Scientist: How does a minibinder grip a surface crowded with carboxylates that water already solvates well? This site, on a DUF596 domain-containing protein from Acinetobacter, mixes acidic residues with aromatic rings and glycines.

The target sequence is MEIKQLTPAEITRNDYGFWTHPVLDEYLNQVLGDREFMTNSEHLHMMNYFNINLRQTQMEWDCSEELSDKYWGDGDIDAVAEWQPTQPQGDGWFLVSINDTDDGPIAWWAKEKVA

The starting binder is MSERLRRKLELLFSEFREILESYNFSYVMEFSSEYGKPDAAVIRVREVGRGFRFQVRVRDDDDDVDLDKIIKNFRKFVEYYAERREERRRRQ

In silico complex, binder last:
């Protein structure tokens, strides 16, 4: 069985500003079925599968007040496309998704674990 | 909460329900009002289980154009998640 690696890829946000790394997208489609979001246990399994650390940037706390009000005040999903998630401090972080969650839009960043 | 605001909420709930049911979503709709702030309320809609969550503020002084925009934003939001649901089903 061939294990696909999660490495930096071209970021191609859709019209709503959402994006999922193609390798991650294939993994999630197999694991989640009809479900939209992962549990904490599923996150840990994914980190071990890809041998990565994960960090998140939550739009609610990362974006401007104006953009936050557009999304949560006006109900305007287009606000996500205007959001530029802040990359975590440190070397080696690369974006793997910008997607909605129970806590609003989140950007996920991955970093390969060092042996 | 003012009578005008209550009527706006009733209209929006009716419109939101029609949209949600047209796409066969299982949902919870609720509103909240804050004591001392009778001129505004927040509508929250969530898919049953772990799914989408939508939020919008509705004010007593919103006019018909404002309400139409709220409905349009909600429809766009729901249409996005309906498309995502169909994409997942095709890949299974």
């Amino acid at each position: 069985m061939e294990i696909k690696q999660l490495t930096p890829a071209e970021i191609t946000r859709n019209d709503y500003g959402f994006w999922t790394h193609p390798v991650l997208d294939e993994y999630l489609n197999q694991v989640l079925g009809d479900r939209e979001f992962m549990t904490n246990s599923e996150h840990l399994h994914m980190m071990n599968y890809f041998n990565i650390n994960l960090r998140q940037t939550q739009m609610e706390w990362d974006c401007s007040e104006e953009l936050s009000d557009k999304y949560w005040g006006d109900g305007d999903i287009d606000a996500v496309a205007e959001w530029q998630p802040t990359q975590p401090q440190g070397d080696g972080w690369f974006l793997v998704s910008i997607n909605d969650t129970d806590d609003g839009p989140i950007a996920w960043w991955a970093k390969e674990k060092v042996a | 909460m003012s009578e005008r605001l209550r009527r706006k909420l009733e209209l929006l709930f009716s419109e939101f329900r029609e949209i949600l049911e047209s796409y066969n979503f299982s949902y919870v709709m609720e509103f909240s009002s804050e004591y001392g702030k009778p001129d505004a309320a927040v509508i929250r809609v969530r898919e049953v289980g772990r799914g989408f969550r939508f939020q919008v503020r509705v004010r007593d002084d919103d006019d018909d154009v404002d309400l139409d925009k709220i409905i349009k934003n909600f429809r766009k939001f729901v249409e996005y998640y309906a498309e995502r649901r169909e994409e997942r089903r095709r890949r299974q």

Colleague: The binder meets it mainly through strand 3 and helix 2. All structures and outcomes here are computed, not measured.

Scientist: Each step edits the incumbent, the best binder so far. How would you describe the impact of p.Asn73Thr + p.Lys76Val, in helix 2?

Colleague: Strongly negative, the predictions say. In the incumbent, Asn73 hydrogen-bonds to the backbone of target Asp74, while Lys76 pairs with target Asp78 and rests against Tyr16 and Ile77. The shorter, branched replacements yield no reliable complex, and their effects cannot be separated.

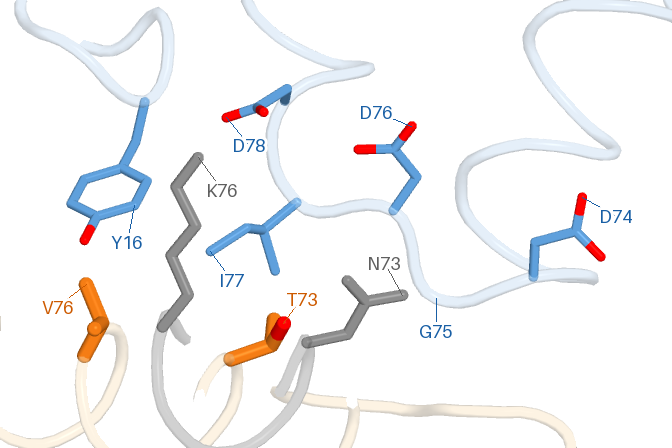
The site of p.Asn73Thr + p.Lys76Val, with old side chains gray, new ones orange and target residues, including Asp74 and Asp78, blue. Here and below, any dashes link polar atoms that lie close in one sampled model; the description keeps to bonds found in a majority of the models.

Scientist: Suppose I say p.Gln55Lys + p.Phe77Ile would impair recognition. True?

Colleague: True, as modelled. On strand 3, Lys55 trades glutamine's hydrogen bond to the target's Trp72 backbone for contacts including a salt bridge with Asp100. The new helix isoleucine still touches target Ile77. But the binder shifts and its Arg57 loses hold of target Asp69 and Gly73, which may outweigh the gains.

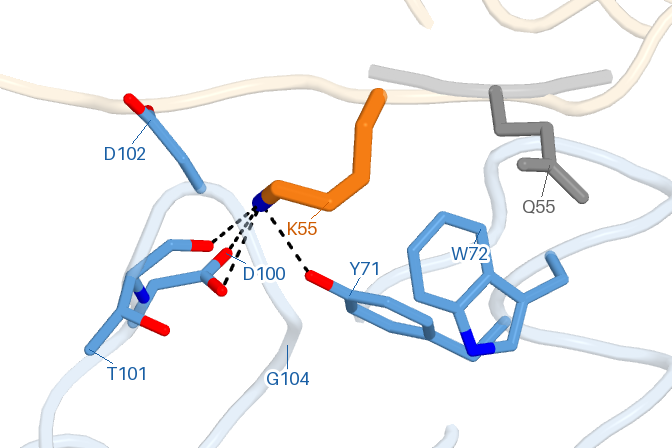
A close-up of p.Gln55Lys with target Tyr71, Trp72 and Asp100.

Scientist: Is the p.Arg57Thr + p.Arg89Phe variant going to bind worse?

Colleague: Yes, it is predicted to. Thr57 keeps the strand's backbone hydrogen bond with target Gly73 but loses the salt bridge to Asp69. Helix position 89 makes no lasting contact either way, though an exposed phenylalanine could carry its own cost.

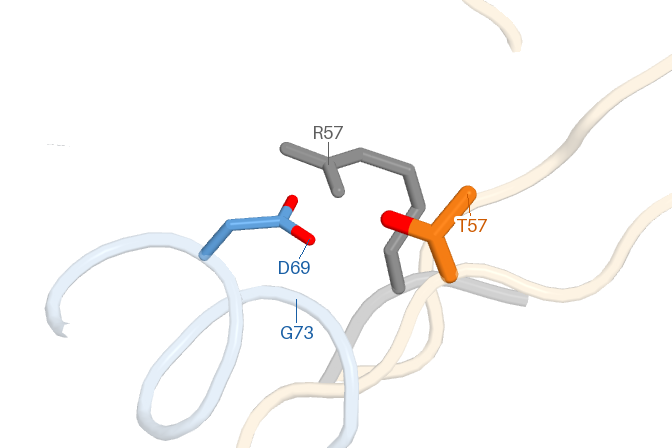
A close-up of p.Arg57Thr with target Asp69 and Gly73.

Scientist: What is the impact of p.Phe54Ser + p.Tyr81Arg?

Colleague: Very negative, most likely. The strand's Phe54 lies against target Gly75, and the helix's Tyr81 hydrogen-bonds to target Asp100. The variant has no convincing placement. Glycine leaves room for a ring that serine cannot replace, but either edit could be responsible.

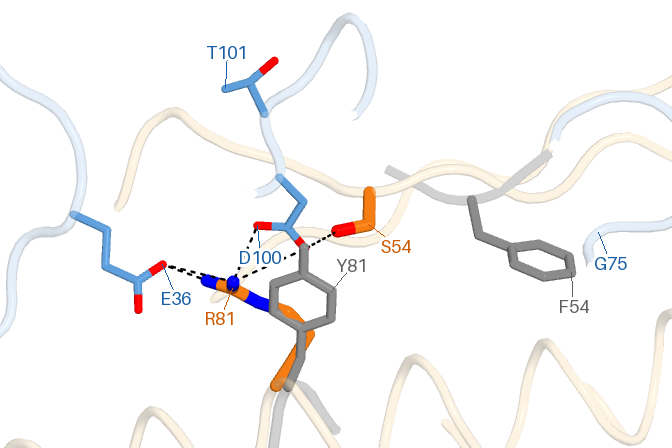
The site of p.Phe54Ser + p.Tyr81Arg with target Glu36, Gly75 and Asp100.

Scientist: Would p.Phe54Met + p.Phe77Met impair recognition?

Colleague: It would, by prediction. Met54 only grazes target Gly75, although Met77 keeps the contact with target Ile77 and adds Tyr71. Flexible chains may fill this space less well than flat rings.

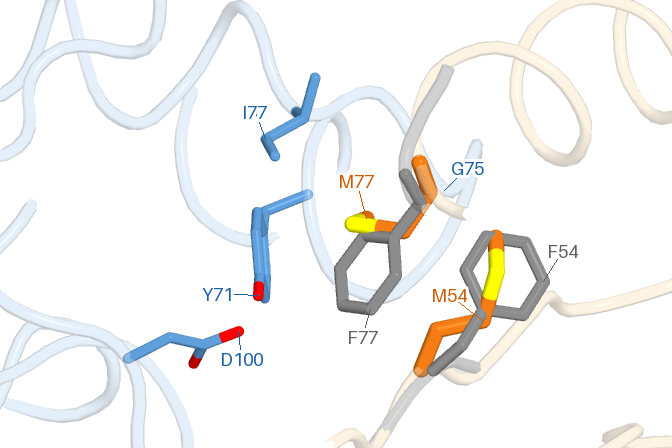
A close-up of p.Phe54Met + p.Phe77Met with target Tyr71, Gly75 and Ile77.

Scientist: Will p.Gln55Glu + p.Arg91Lys bind worse?

Colleague: Yes, worse in the model. At the end of helix 2, Lys91 preserves arginine's contacts with target Asp25 and Asn29. Glu55 touches target Trp72 but loses the backbone hydrogen bond. It lacks an amide donor and brings negative charge to an acidic site, making it the likelier cause.

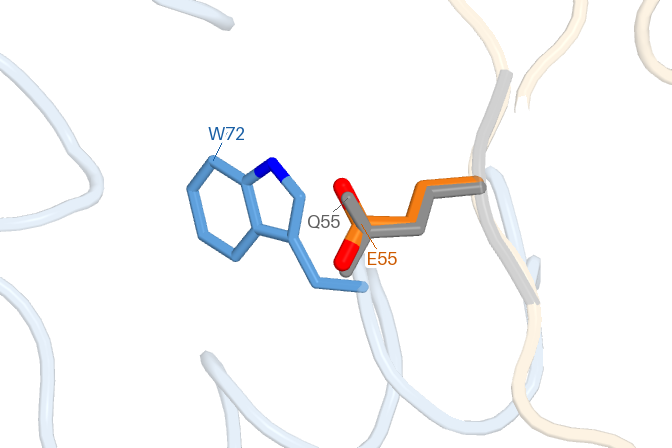
A close-up of p.Gln55Glu with target Trp72.

Scientist: How would you describe the impact of p.Gln55Asp + p.Arg57His?

Colleague: The predicted effect is severely negative, with no dependable binding position. Aspartate cannot donate Gln55's hydrogen bond to target Trp72, and the shorter, mostly neutral histidine is a poor partner for target Asp69. Together they may loosen the strand's hold.

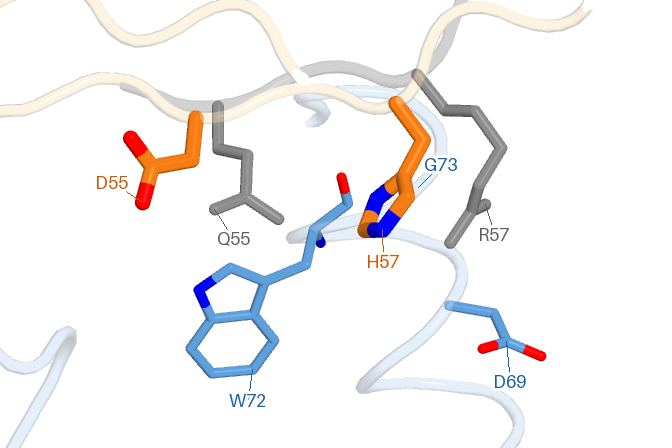
The site of p.Gln55Asp + p.Arg57His with target Asp69, Trp72 and Gly73.

Scientist: I propose that p.Phe54Met + p.Gln55Leu would impair recognition. True?

Colleague: True, and greatly, in the predictions. No credible complex emerges. The strand gives up both its ring over target Gly75 and its amide beside Trp72. Met54 earlier allowed a complex, which casts suspicion on leucine or the combination.

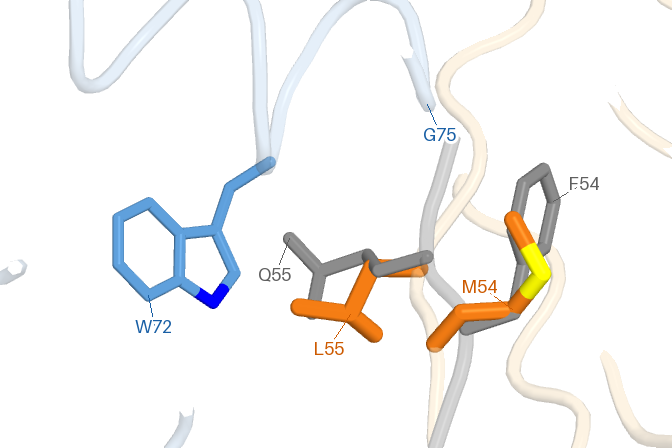
The p.Phe54Met + p.Gln55Leu variant laid onto the incumbent's pose, beside target Trp72 and Gly75.

Scientist: Is p.Lys76Arg + p.Arg88Lys going to bind worse?

Colleague: No, about equally, as computed. Arg76 keeps the pairing with target Asp78 but leaves Tyr16. Farther along the helix, Lys88 loses the salt bridge to target Glu36 and only brushes that loop. These contacts seem dispensable here, and the starting design remains the incumbent.

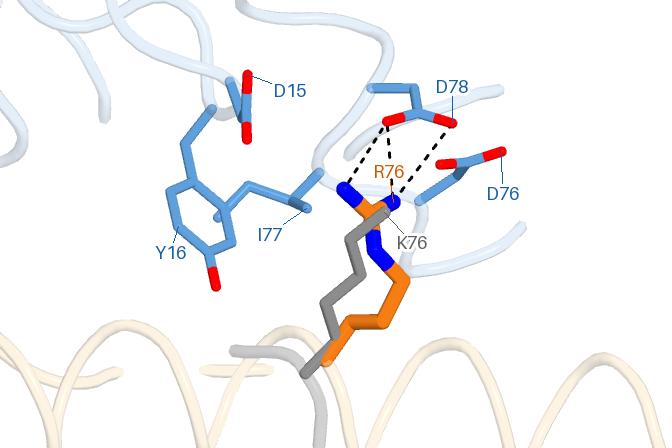
A close-up of p.Lys76Arg with target Tyr16, Ile77 and Asp78.

Scientist: What is the impact of p.Arg57Gln + p.Lys76Glu?

Colleague: Negligible, most likely, so neither is kept. Gln57 holds target Gly73 through its backbone but loses Asp69, Glu76 sits near the like-charged target Asp78, and binder Gln55 loses its hydrogen bond. Binder Arg50 gains contact with target Phe37, but the contacts hardly explain this tolerance. The Asp69 salt bridge alone probably doesn't account for the threonine variant's decline.

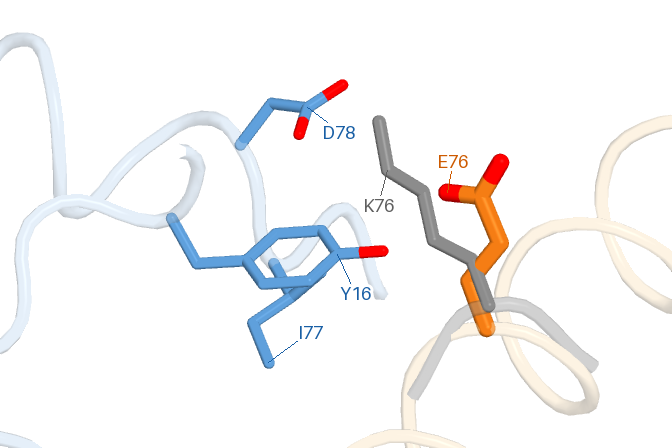
A close-up of p.Lys76Glu with target Tyr16, Ile77 and Asp78.

Scientist: True or false: p.Ile70Leu + p.Arg88Gln would impair recognition.

Colleague: False; recognition is predicted to improve, making this the incumbent. In helix 2, Leu70 settles against target Asp74, where isoleucine had no lasting contact, perhaps because leucine branches farther from the backbone. Gln88 hydrogen-bonds to the target's Gly33 backbone, while binder Arg85 takes over the pairing with Glu36. Neither edit can claim sole credit.

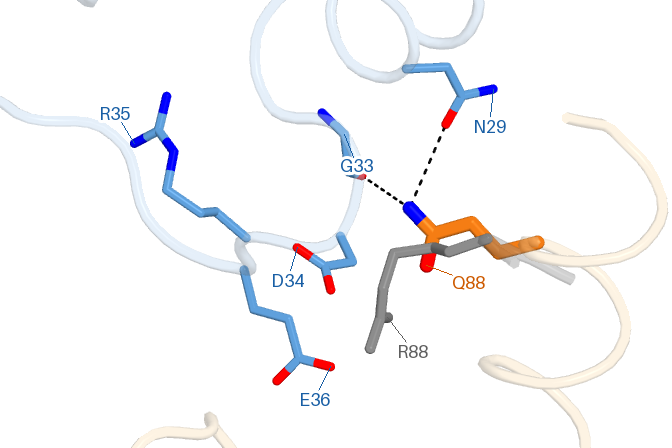
A close-up of p.Arg88Gln with target Gly33, Asp34 and Glu36.

Scientist: Will p.Tyr81Arg + p.Gln88Arg bind worse?

Colleague: No, better by prediction, and it becomes the incumbent. Where tyrosine contacted target Asp100, Arg81 bridges Asp100 and Glu36. The restored Arg88 exchanges target Gly33 for Asp34 and Glu36, while binder Arg85 lets go and Lys69 pairs with target Asp74. Long, positive side chains plausibly suit these clustered carboxylates. Arg81's success here also points toward Ser54 in the earlier collapse, though the background differs.

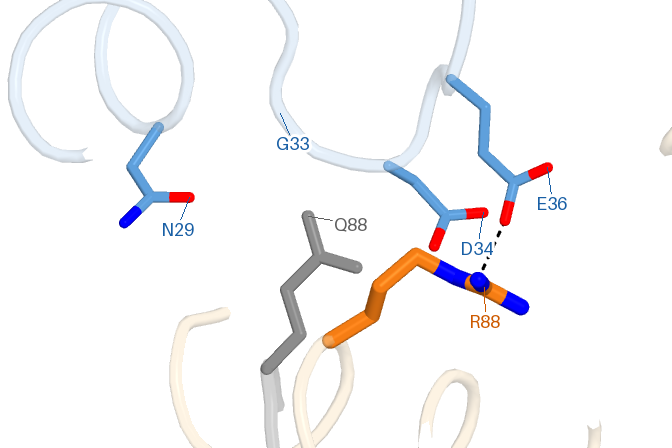
A close-up of p.Gln88Arg with target Gly33, Asp34 and Glu36.

Scientist: How would you describe the impact of p.Glu79Asp + p.Arg81Asn, both in helix 2?

Colleague: Negative, most likely. Asp79 gives up only a glancing contact with target Tyr16, but the short, neutral Asn81 reaches neither Glu36 nor Asp100. Binder Tyr80 and Glu83 also lose contacts. I suspect position 81 matters more.

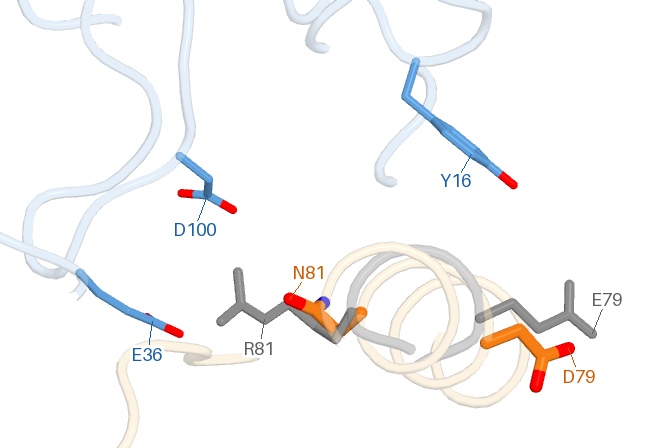
A close-up of p.Glu79Asp + p.Arg81Asn with target Tyr16, Glu36 and Asp100.

Scientist: Would p.Leu70Gln + p.Asn73Thr impair recognition?

Colleague: Yes, heavily, according to the model, which finds no trustworthy complex. The edits replace Leu70's nonpolar contact with target Asp74 and the Asn73 amide that bonds to its backbone and lies against Gly75 and Asp76. Both variants containing Thr73 collapse, which implicates it without isolating it.

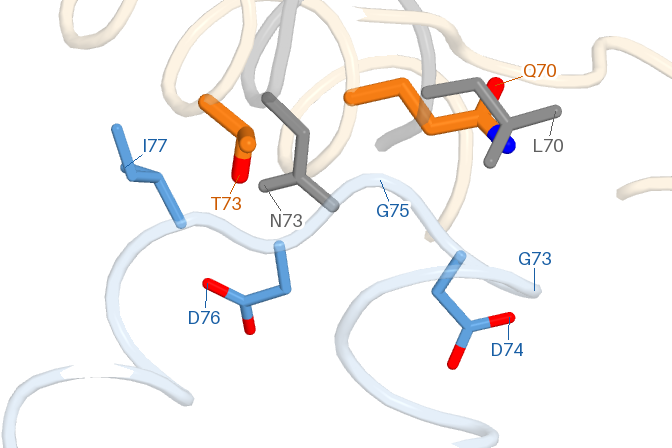
The site of p.Leu70Gln + p.Asn73Thr with target Asp74, Gly75 and Asp76.

Scientist: Is p.Arg84Ile + p.Gln92His going to bind worse?

Colleague: Yes, that is the prediction. In the helix, Ile84 cannot reproduce arginine's salt bridges with target Glu36 and Asp100, and binder Arg81 loses Asp100 too. At the tail, His92 drops only a faint contact with target Asp34. A nonpolar group may disturb this charged network.

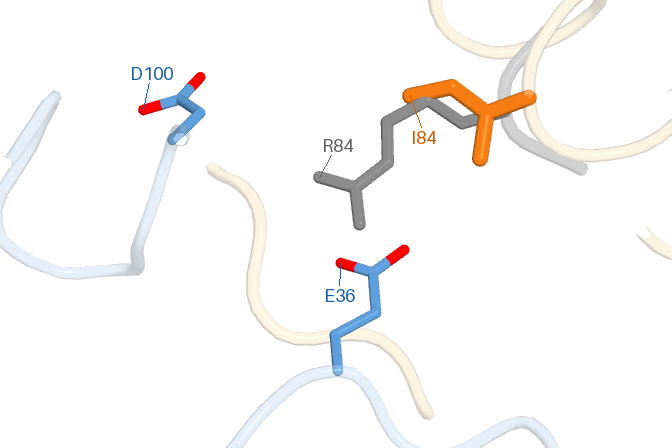
A close-up of p.Arg84Ile with target Glu36 and Asp100.

Scientist: And the impact of p.Gly51Glu + p.Glu79Arg?

Colleague: Negligible, most likely, and the incumbent stays. On strand 3, Glu51 rests against target Asp102, which glycine merely skimmed, and Arg79 hydrogen-bonds to target Tyr16. Like charges at Asp102 might offset any gain.

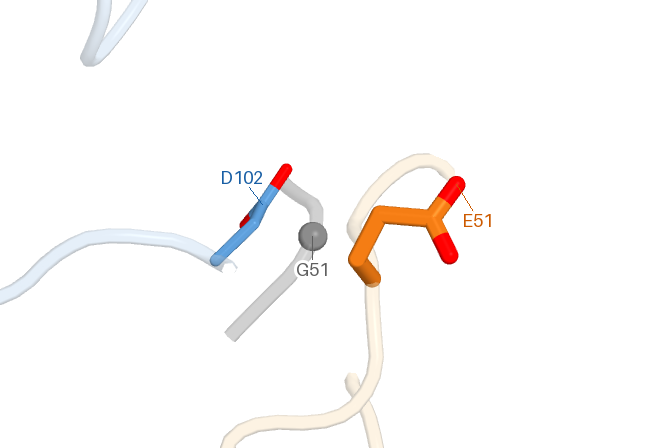
A close-up of p.Gly51Glu with target Asp102.

Scientist: Suppose I say p.Glu83Gln + p.Arg84Lys would impair recognition. True?

Colleague: Not true; predicted recognition stays steady, and neither is adopted. In the helix, Gln83 still touches target Tyr16 but loses the hydrogen bond. Lys84 gives up the salt bridges and scarcely reaches target Glu36. Compared with isoleucine, this suggests that positive charge nearby may suffice.

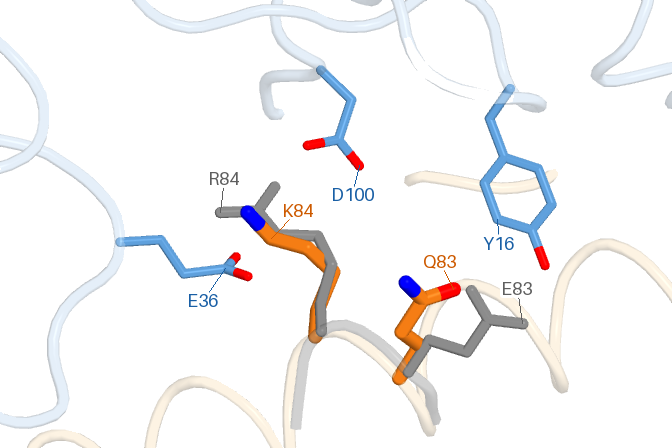
A close-up of p.Glu83Gln + p.Arg84Lys with target Tyr16, Glu36 and Asp100.

Scientist: Which design comes out best?

Colleague: The one carrying p.Ile70Leu + p.Tyr81Arg, with position 88 back to arginine. Its interface is confidently modelled, and it is predicted to do far better than the start.

Its sequence is MSERLRRKLELLFSEFREILESYNFSYVMEFSSEYGKPDAAVIRVREVGRGFRFQVRVRDDDDDVDLDKLIKNFRKFVEYRAERREERRRRQ

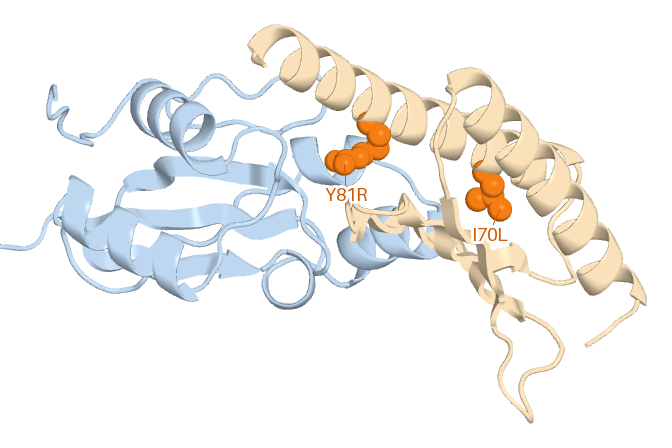
The whole final complex, with the target pale blue, the binder pale orange and the side chains from p.Ile70Leu + p.Tyr81Arg as orange spheres.

Scientist: So what does this target want from a binder?

Colleague: The predictions favor a close fit around the target's stretch from Trp72 to Ile77. On the binder, that means a ring at 54, glutamine's amide at 55, a backbone hydrogen bond at 57, leucine at 70, asparagine at 73, and aromatics at 77 and 80, though 80 is never varied.

They also favor positive charge facing target Asp34, Glu36 and Asp100, supplied by arginines at binder positions 81 and 88 and by arginine or lysine at 84. Binder positions 51, 76, 79 and 83 look more forgiving.

They argue against removing the rings at 54 and 77, replacing Gln55 even with a positive residue, or placing threonine at 73, a short neutral side chain at 81 or a nonpolar one at 84. Since the edits come in pairs, each preference remains an inference.